The binder covered a patch of strands, loops and short helices on the PDZ domain of the probable periplasmic DegP-like serine endoprotease from Chlamydia pneumoniae. Exposed hydrophobic side chains lay there among polar and charged ones, many of them acidic. The 94-residue minibinder met this surface with its second and third helices.

Target sequence: QLIRDGQVTRGFLGVTLQPIDAELAACYKLEKVYGALVTDVVKGSPADKAGLKQEDVIIAYNGKEVDSLSMFRNAVSLMNPDTRIVLKVVRE

Starting binder: MEDLFKEIKDEFTDKFEEIVLKQLDKLEYKKKLSDNKELNIQIIISKISDEFRDPIKKAIRKRVSKKDFPKLYIKLSRYFNRQARKKLKKLFNQ

Computed backbone of the complex, before any changes:
Amino acid sequence: QLIRDGQVTRGFLGVTLQPIDAELAACYKLEKVYGALVTDVVKGSPADKAGLKQEDVIIAYNGKEVDSLSMFRNAVSLMNPDTRIVLKVVRE
Amino acid sequence: MEDLFKEIKDEFTDKFEEIVLKQLDKLEYKKKLSDNKELNIQIIISKISDEFRDPIKKAIRKRVSKKDFPKLYIKLSRYFNRQARKKLKKLFNQ
Repeated sequence: QLIRDGQVTRGFLGVTLQPIDAELAACYKLEKVYGALVTDVVKGSPADKAGLKQEDVIIAYNGKEVDSLSMFRNAVSLMNPDTRIVLKVVRE
Repeated sequence: MEDLFKEIKDEFTDKFEEIVLKQLDKLEYKKKLSDNKELNIQIIISKISDEFRDPIKKAIRKRVSKKDFPKLYIKLSRYFNRQARKKLKKLFNQ
């Protein structure tokens, strides 16, 4: 199972995300039910430039675990547009 | 897998159109298009995805094993999100 660091500029990430449930956590062999599943990445967006791909699972941002999709979306929306964010990603 | 993808896609096309119209009605009522079109589109797509999530998971569970669930779920989610983005971009550019 791959552990990846990614960096994106906040303001508009350009990802479509889904919550991780027990079924998805088991399929990705996560230690617990957490994270945000990347289902799509907008071409040319900060997420695309940072190398995020569909099927990635974001499990941490700036050293903080992604406990729920709502929490992650809120945290990102409150960041200034030029803020750098470091993502920890599980990729098959 | 392509046959299952198409079957579920076709099953949910009318529901998808219904959900898109619902979210567009809310946007029209609020008249709250910000200067950042891409952010607005991303928010609306997220709301559409939230409504679609459980129905799509249920349809997939009826047809495939746990092993195949994530791949089909991601493929269907991506398809409908891209259709929504295309439709919203068209509307916002008018």

Nothing was measured in an assay; all structures and effects on binding were computed. Each round made one or more replacements in the working design, the best binder so far.

The first round tried R53L in helix 2, where the arginine rested against target P19. The predicted outcome was a loss of affinity, and R53 stayed. The variant could not be placed reliably on the target, so no contacts were available to explain the loss.

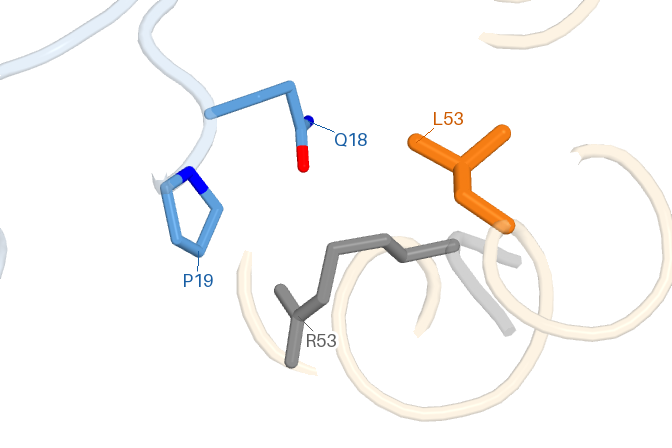
R53L beside target Q18 and P19, with the old side chain gray, the new one orange and target residues blue. Throughout, dashed lines are the polar contacts of just the one model drawn; the discussion ignores those that don't recur across predictions.

Next came K57R, at a helix 2 lysine that formed a salt bridge with target D21. The call on predicted binding was better, and R57 entered the working design. Arginine kept the bridge and added a hydrogen bond to the backbone of target P19. Its broad guanidinium group can serve neighboring partners at once, which probably explained the gain.

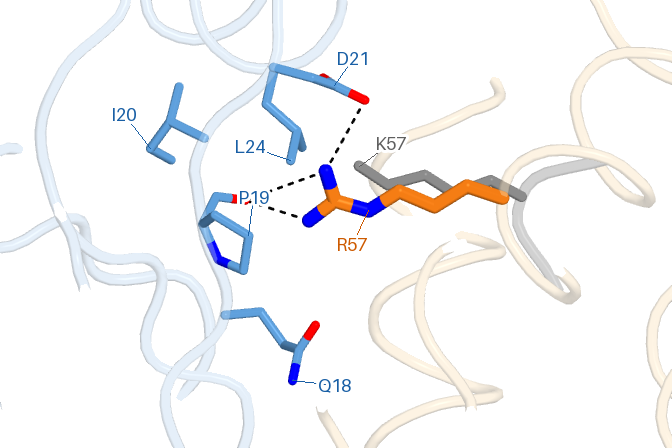
K57R with target Q18, P19, D21 and L24.

Round three combined Q42G, K66I and R82N. In helix 2, Q42 touched target F12 and hydrogen-bonded to the backbone of target V15; in helix 3, K66 lay against target E23 and R82 paired with target D40. Predicted affinity worsened sharply, and the set was dropped. No dependable model of the complex emerged. Glycine may have loosened the helix, and removing positive charges near acids may have added to the cost, but the effects could not be separated.

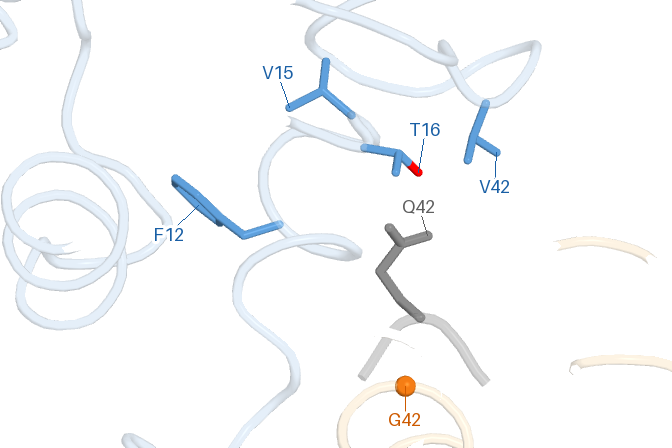
Q42G with target F12, V15, T16 and V42.

N81S shortened a helix 3 residue that touched target T16 and hydrogen-bonded to target T39. With this replacement, the binder was predicted to grip better, and it was kept. Serine only grazed target T16 and D40, but binder I74 now reached target T39, R78 settled against target D40, and K71 formed a salt bridge with target E55. A smaller side chain may have let the helix sit more snugly.

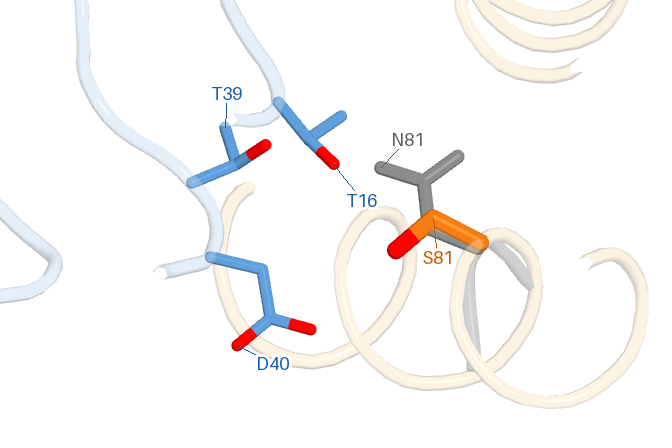
N81S with target T16, T39 and D40.

E38K and R53E reversed two charges in helix 2, where E38 touched target F12 and R53 lay across target Q18 and P19. In the modelled complex the pair hurt binding, so neither was retained. K38 scarcely reached target F12, while E53 kept P19 but lost Q18. Thinner packing, or a new acid near the target's acidic edge, could have been responsible.

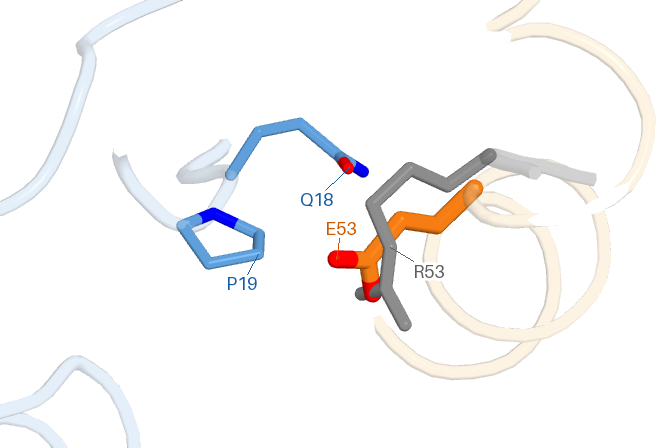
R53E with target Q18 and P19.

K6R changed a helix 1 lysine that had no lasting contact with the target. The predicted outcome was essentially no change in affinity, and K6 remained. Arginine found no partner either, as might be expected away from the interface. The hydrogen bond from binder D50 to target Q18 disappeared without evident cost.

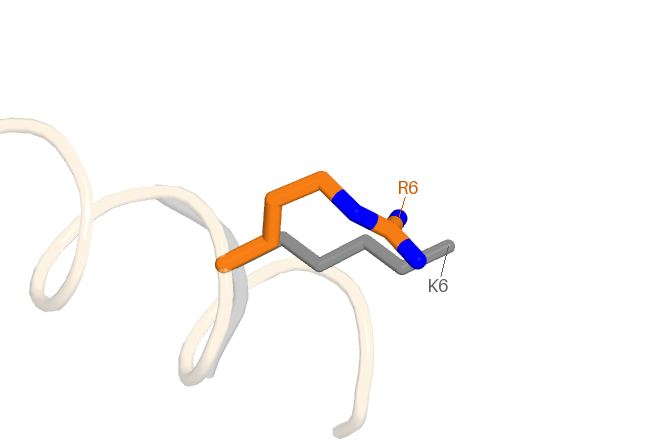
K6R, with no target residue near enough to be drawn.

Round seven trimmed two side chains through E38D and I74V. E38 lay against target F12, and I74, in helix 3, against target L37, T39 and E55. The computed call was better, and both were carried forward. D38 still touched target F12, V74 kept the isoleucine's partners and added target Q54, and binder Q42 gained a hydrogen bond to the backbone of target V15. Similar chemistry with less bulk may have allowed a closer fit, though neither replacement was tested alone.

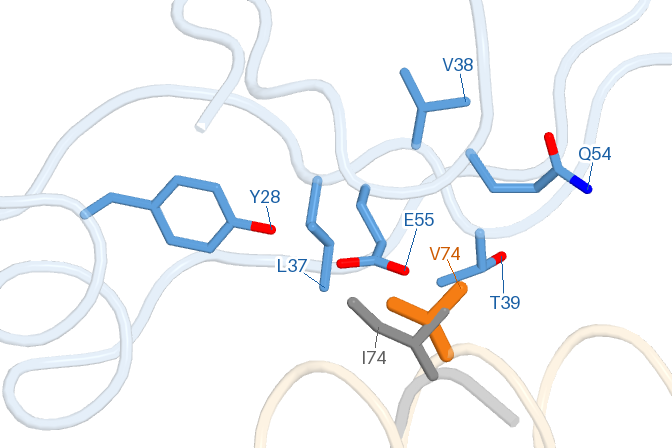
I74V with target L37, T39, Q54 and E55.

S46D, S49T and R53G were made together along helix 2. S46 had only brushed target R73, and S49 target T16 and Q18, whereas R53 leaned on target Q18 and P19. Predicted affinity was roughly maintained, and the working design stood. D46 formed a salt bridge with target R73 and the backbone of T49 hydrogen-bonded to target Q18, while G53 made little contact and R57 lost its bond to target P19. The gains may have offset the losses.

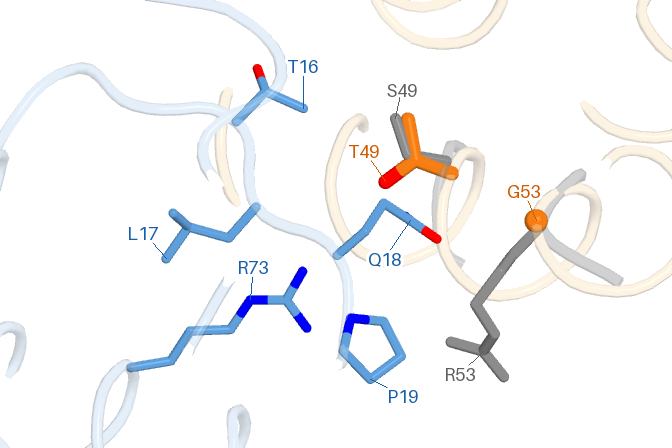
S49T and R53G with target T16, Q18, P19 and R73.

R78G removed a helix 3 side chain that lay against target D40 and Q54. With it, the binder was expected to grip about the same, and the variant was set aside. Glycine hardly touched those residues, but binder S81 came to rest on target T16. Either the arginine had contributed little, or the new packing made up for it.

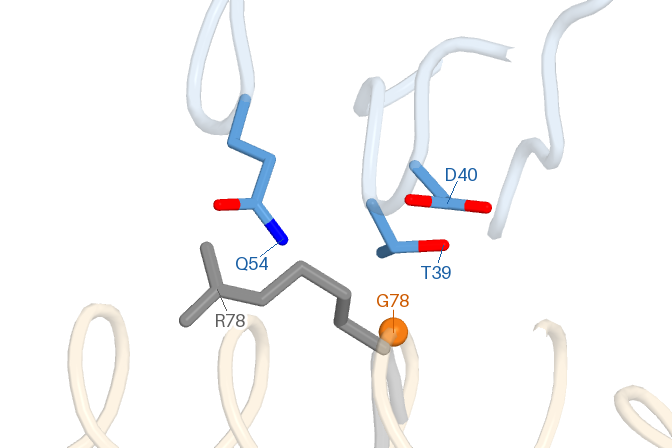
R78G with target T39, D40 and Q54.

Round ten joined R78G to L33K and R82Q. L33 sat in a loop without a steady target partner, R78 touched target D40 and Q54, and R82 formed a salt bridge with that same aspartate. In the calculation the combination helped binding, and all three joined the working design. Q82 hydrogen-bonded to target D40, and binder S81 and R85 gained packing against target T16 and V42, respectively. K33 made no lasting contact and G78 very little. Since R78G alone had been neutral, the gain presumably needed at least one of its companions.

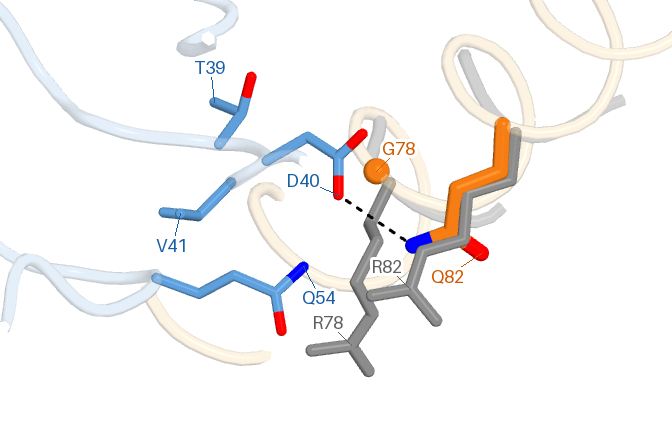
R78G and R82Q with target T39, D40, V41 and Q54.

V74A cut back the valine nestled among target L37, T39, Q54 and E55. The predicted outcome was a loss of affinity, so valine stayed. Alanine touched target T39 and Q54, with a backbone hydrogen bond to the latter, but no longer reached L37 or E55. A lone methyl group was probably too small to cover this partly hydrophobic patch.

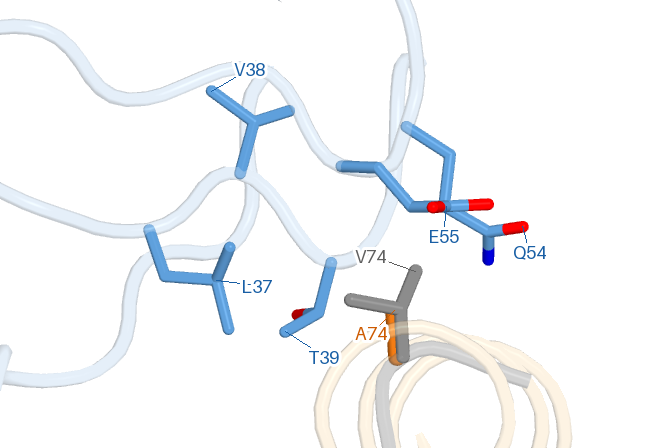
V74A with target L37, T39, Q54 and E55.

D50W replaced a helix 2 aspartate that formed a salt bridge with target R73 and a hydrogen bond with target Q18. The call on modelled binding was worse, and D50 was retained. Tryptophan lay against target P19 but gave up both polar contacts, and binder N36 and R57 lost their bonds to the target backbone. The missing charge and added bulk were the likelier causes, since the Q18 bond had also vanished in neutral rounds.

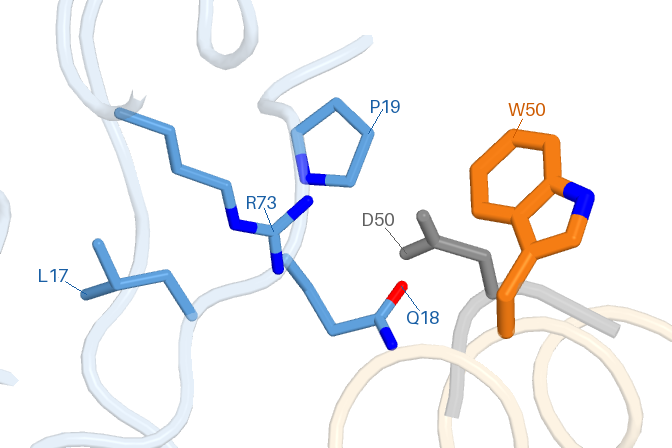
D50W with target L17, Q18, P19 and R73.

Round thirteen brought R53K, K66H and Y73D. R53 touched target Q18 and P19, K66 touched target E23, and Y73, in helix 3, covered target Q18 and L37 while hydrogen-bonding to the glutamine. Predicted affinity worsened, and none was kept. K53 preserved the arginine's packing and H66 extended to target A26 and C27, but D73 barely reached the surface. Loss of the aromatic ring was a plausible cause, although this round did not isolate it.

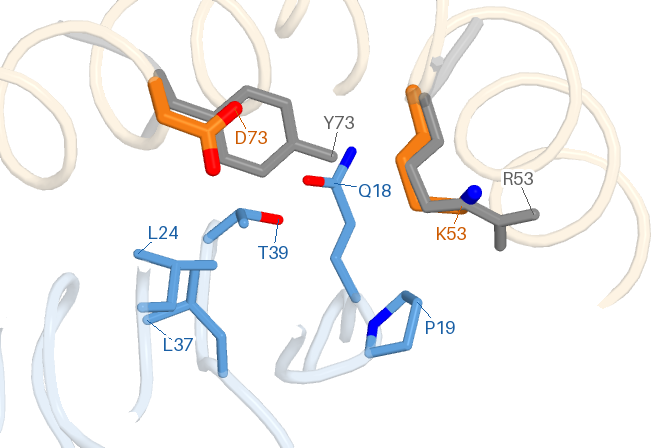
Y73D and R53K with target Q18, P19, L24 and L37.

V74T put a hydroxyl in place of one methyl group of the valine that contacted target L37, T39, Q54 and E55. With threonine, the binder was predicted to grip about as well, and V74 remained. T74 still packed against target L37, T39 and E55 and made a backbone hydrogen bond to Q54. Set beside the alanine result, this suggested that a branched shape mattered more here than strictly nonpolar character.

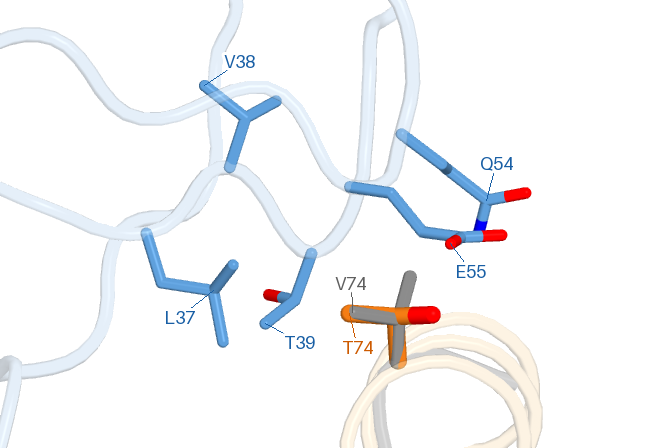
V74T with target L37, T39, Q54 and E55.

Y73R exchanged only the binder tyrosine that lay over target Q18 and L37. When binding was computed, the replacement hurt it, and tyrosine stayed. The arginine formed salt bridges with target D21 and E23 and touched L24, leaving Q18 and L37 behind. Binder D68 also came close to the like-charged target E23. The new ion pairs apparently could not repay the lost ring packing, perhaps because water competes strongly for exposed charges.

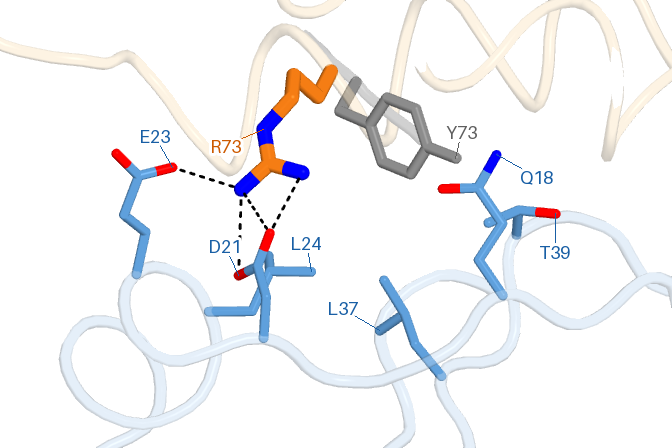
Y73R with target Q18, D21, E23, L24 and L37.

Q42S, R61P and S77Q followed. Q42 touched target F12 and hydrogen-bonded to target V15 and T16; R61, in helix 2, bridged target D21 and E23; and S77, in helix 3, hydrogen-bonded to target T39. The predicted outcome was little change in affinity, and the set was not adopted. S42 still touched target F12, P61 had no steady partner, and Q77 lay against target Q18 and T39. New hydrogen bonds from binder S49 and R53 to target Q18 may have compensated, but the contacts did not fully explain this tolerance.

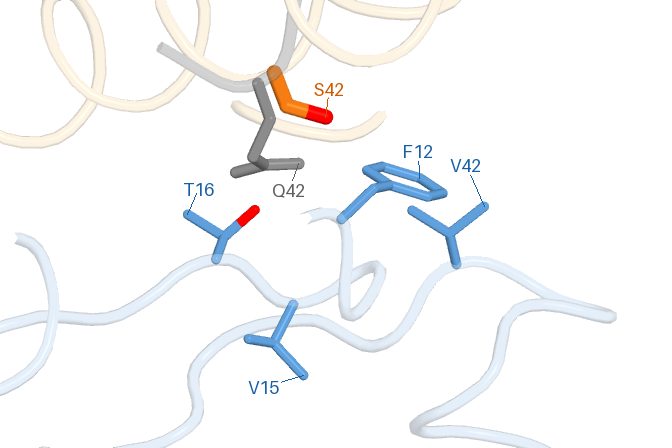
Q42S with target F12, V15, T16 and V42.

R85E reversed the charge of a helix 3 arginine resting on target V42. The call on predicted affinity was worse, and R85 stayed. Glutamate kept that contact but placed its negative charge near target D40, making repulsion a likely cause. Binder Q42 also shifted its hydrogen bonds from target V15 and T16 to the backbone of target L13 and G14.

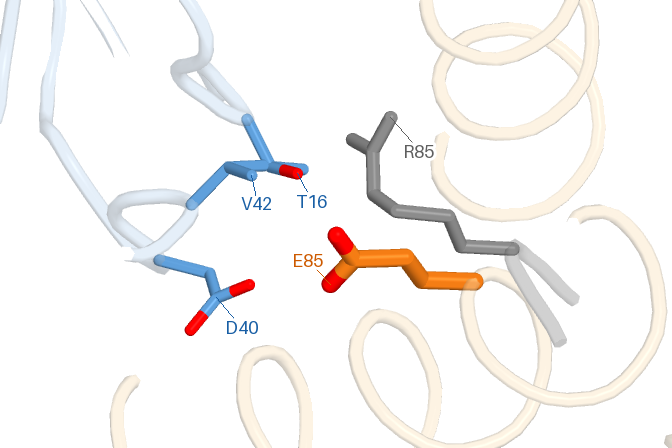
R85E with target T16, D40 and V42.

The best design overall was the one from round ten, carrying L33K, E38D, K57R, I74V, R78G, N81S and R82Q. It was predicted to bind far better than the starting binder, with a confidently modelled interface.

Final binder: MEDLFKEIKDEFTDKFEEIVLKQLDKLEYKKKKSDNKDLNIQIIISKISDEFRDPIRKAIRKRVSKKDFPKLYVKLSGYFSQQARKKLKKLFNQ

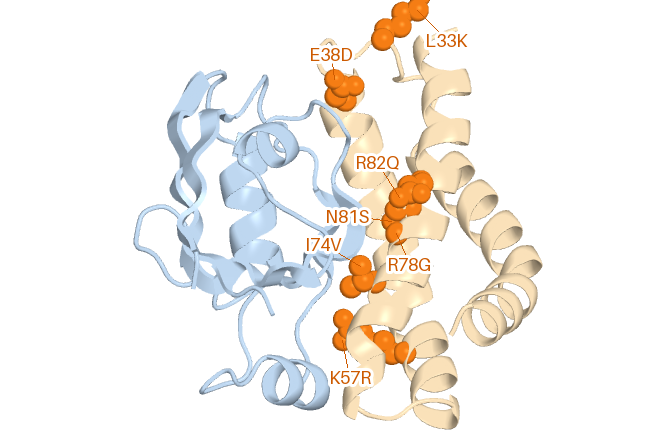
The final complex, with the target pale blue, the binder pale orange and side chains that differ from the start as orange spheres.

The predictions favored a binder whose helix 3 covered the region around target L37 with a tyrosine at position 73 and a compact, branched side chain at 74, while P70 rested on target L24, C27 and Y28. Farther along, they favored a small residue at 81 and arginine over glutamate at 85. Position 78 needed no side chain, and glutamine at 82 was supported only as part of a combination.

On helix 2, they favored arginine at 57 for target D21 and the P19 backbone, aspartate at 50 opposite target R73, and arginine over leucine at 53. Binder D38 and Q42 covered target F12, though their separate contributions remained uncertain. The replacements to avoid, by these predictions, were tryptophan at 50, a charged residue in place of the ring at 73, alanine at 74, and an acid at 85 beside target D40.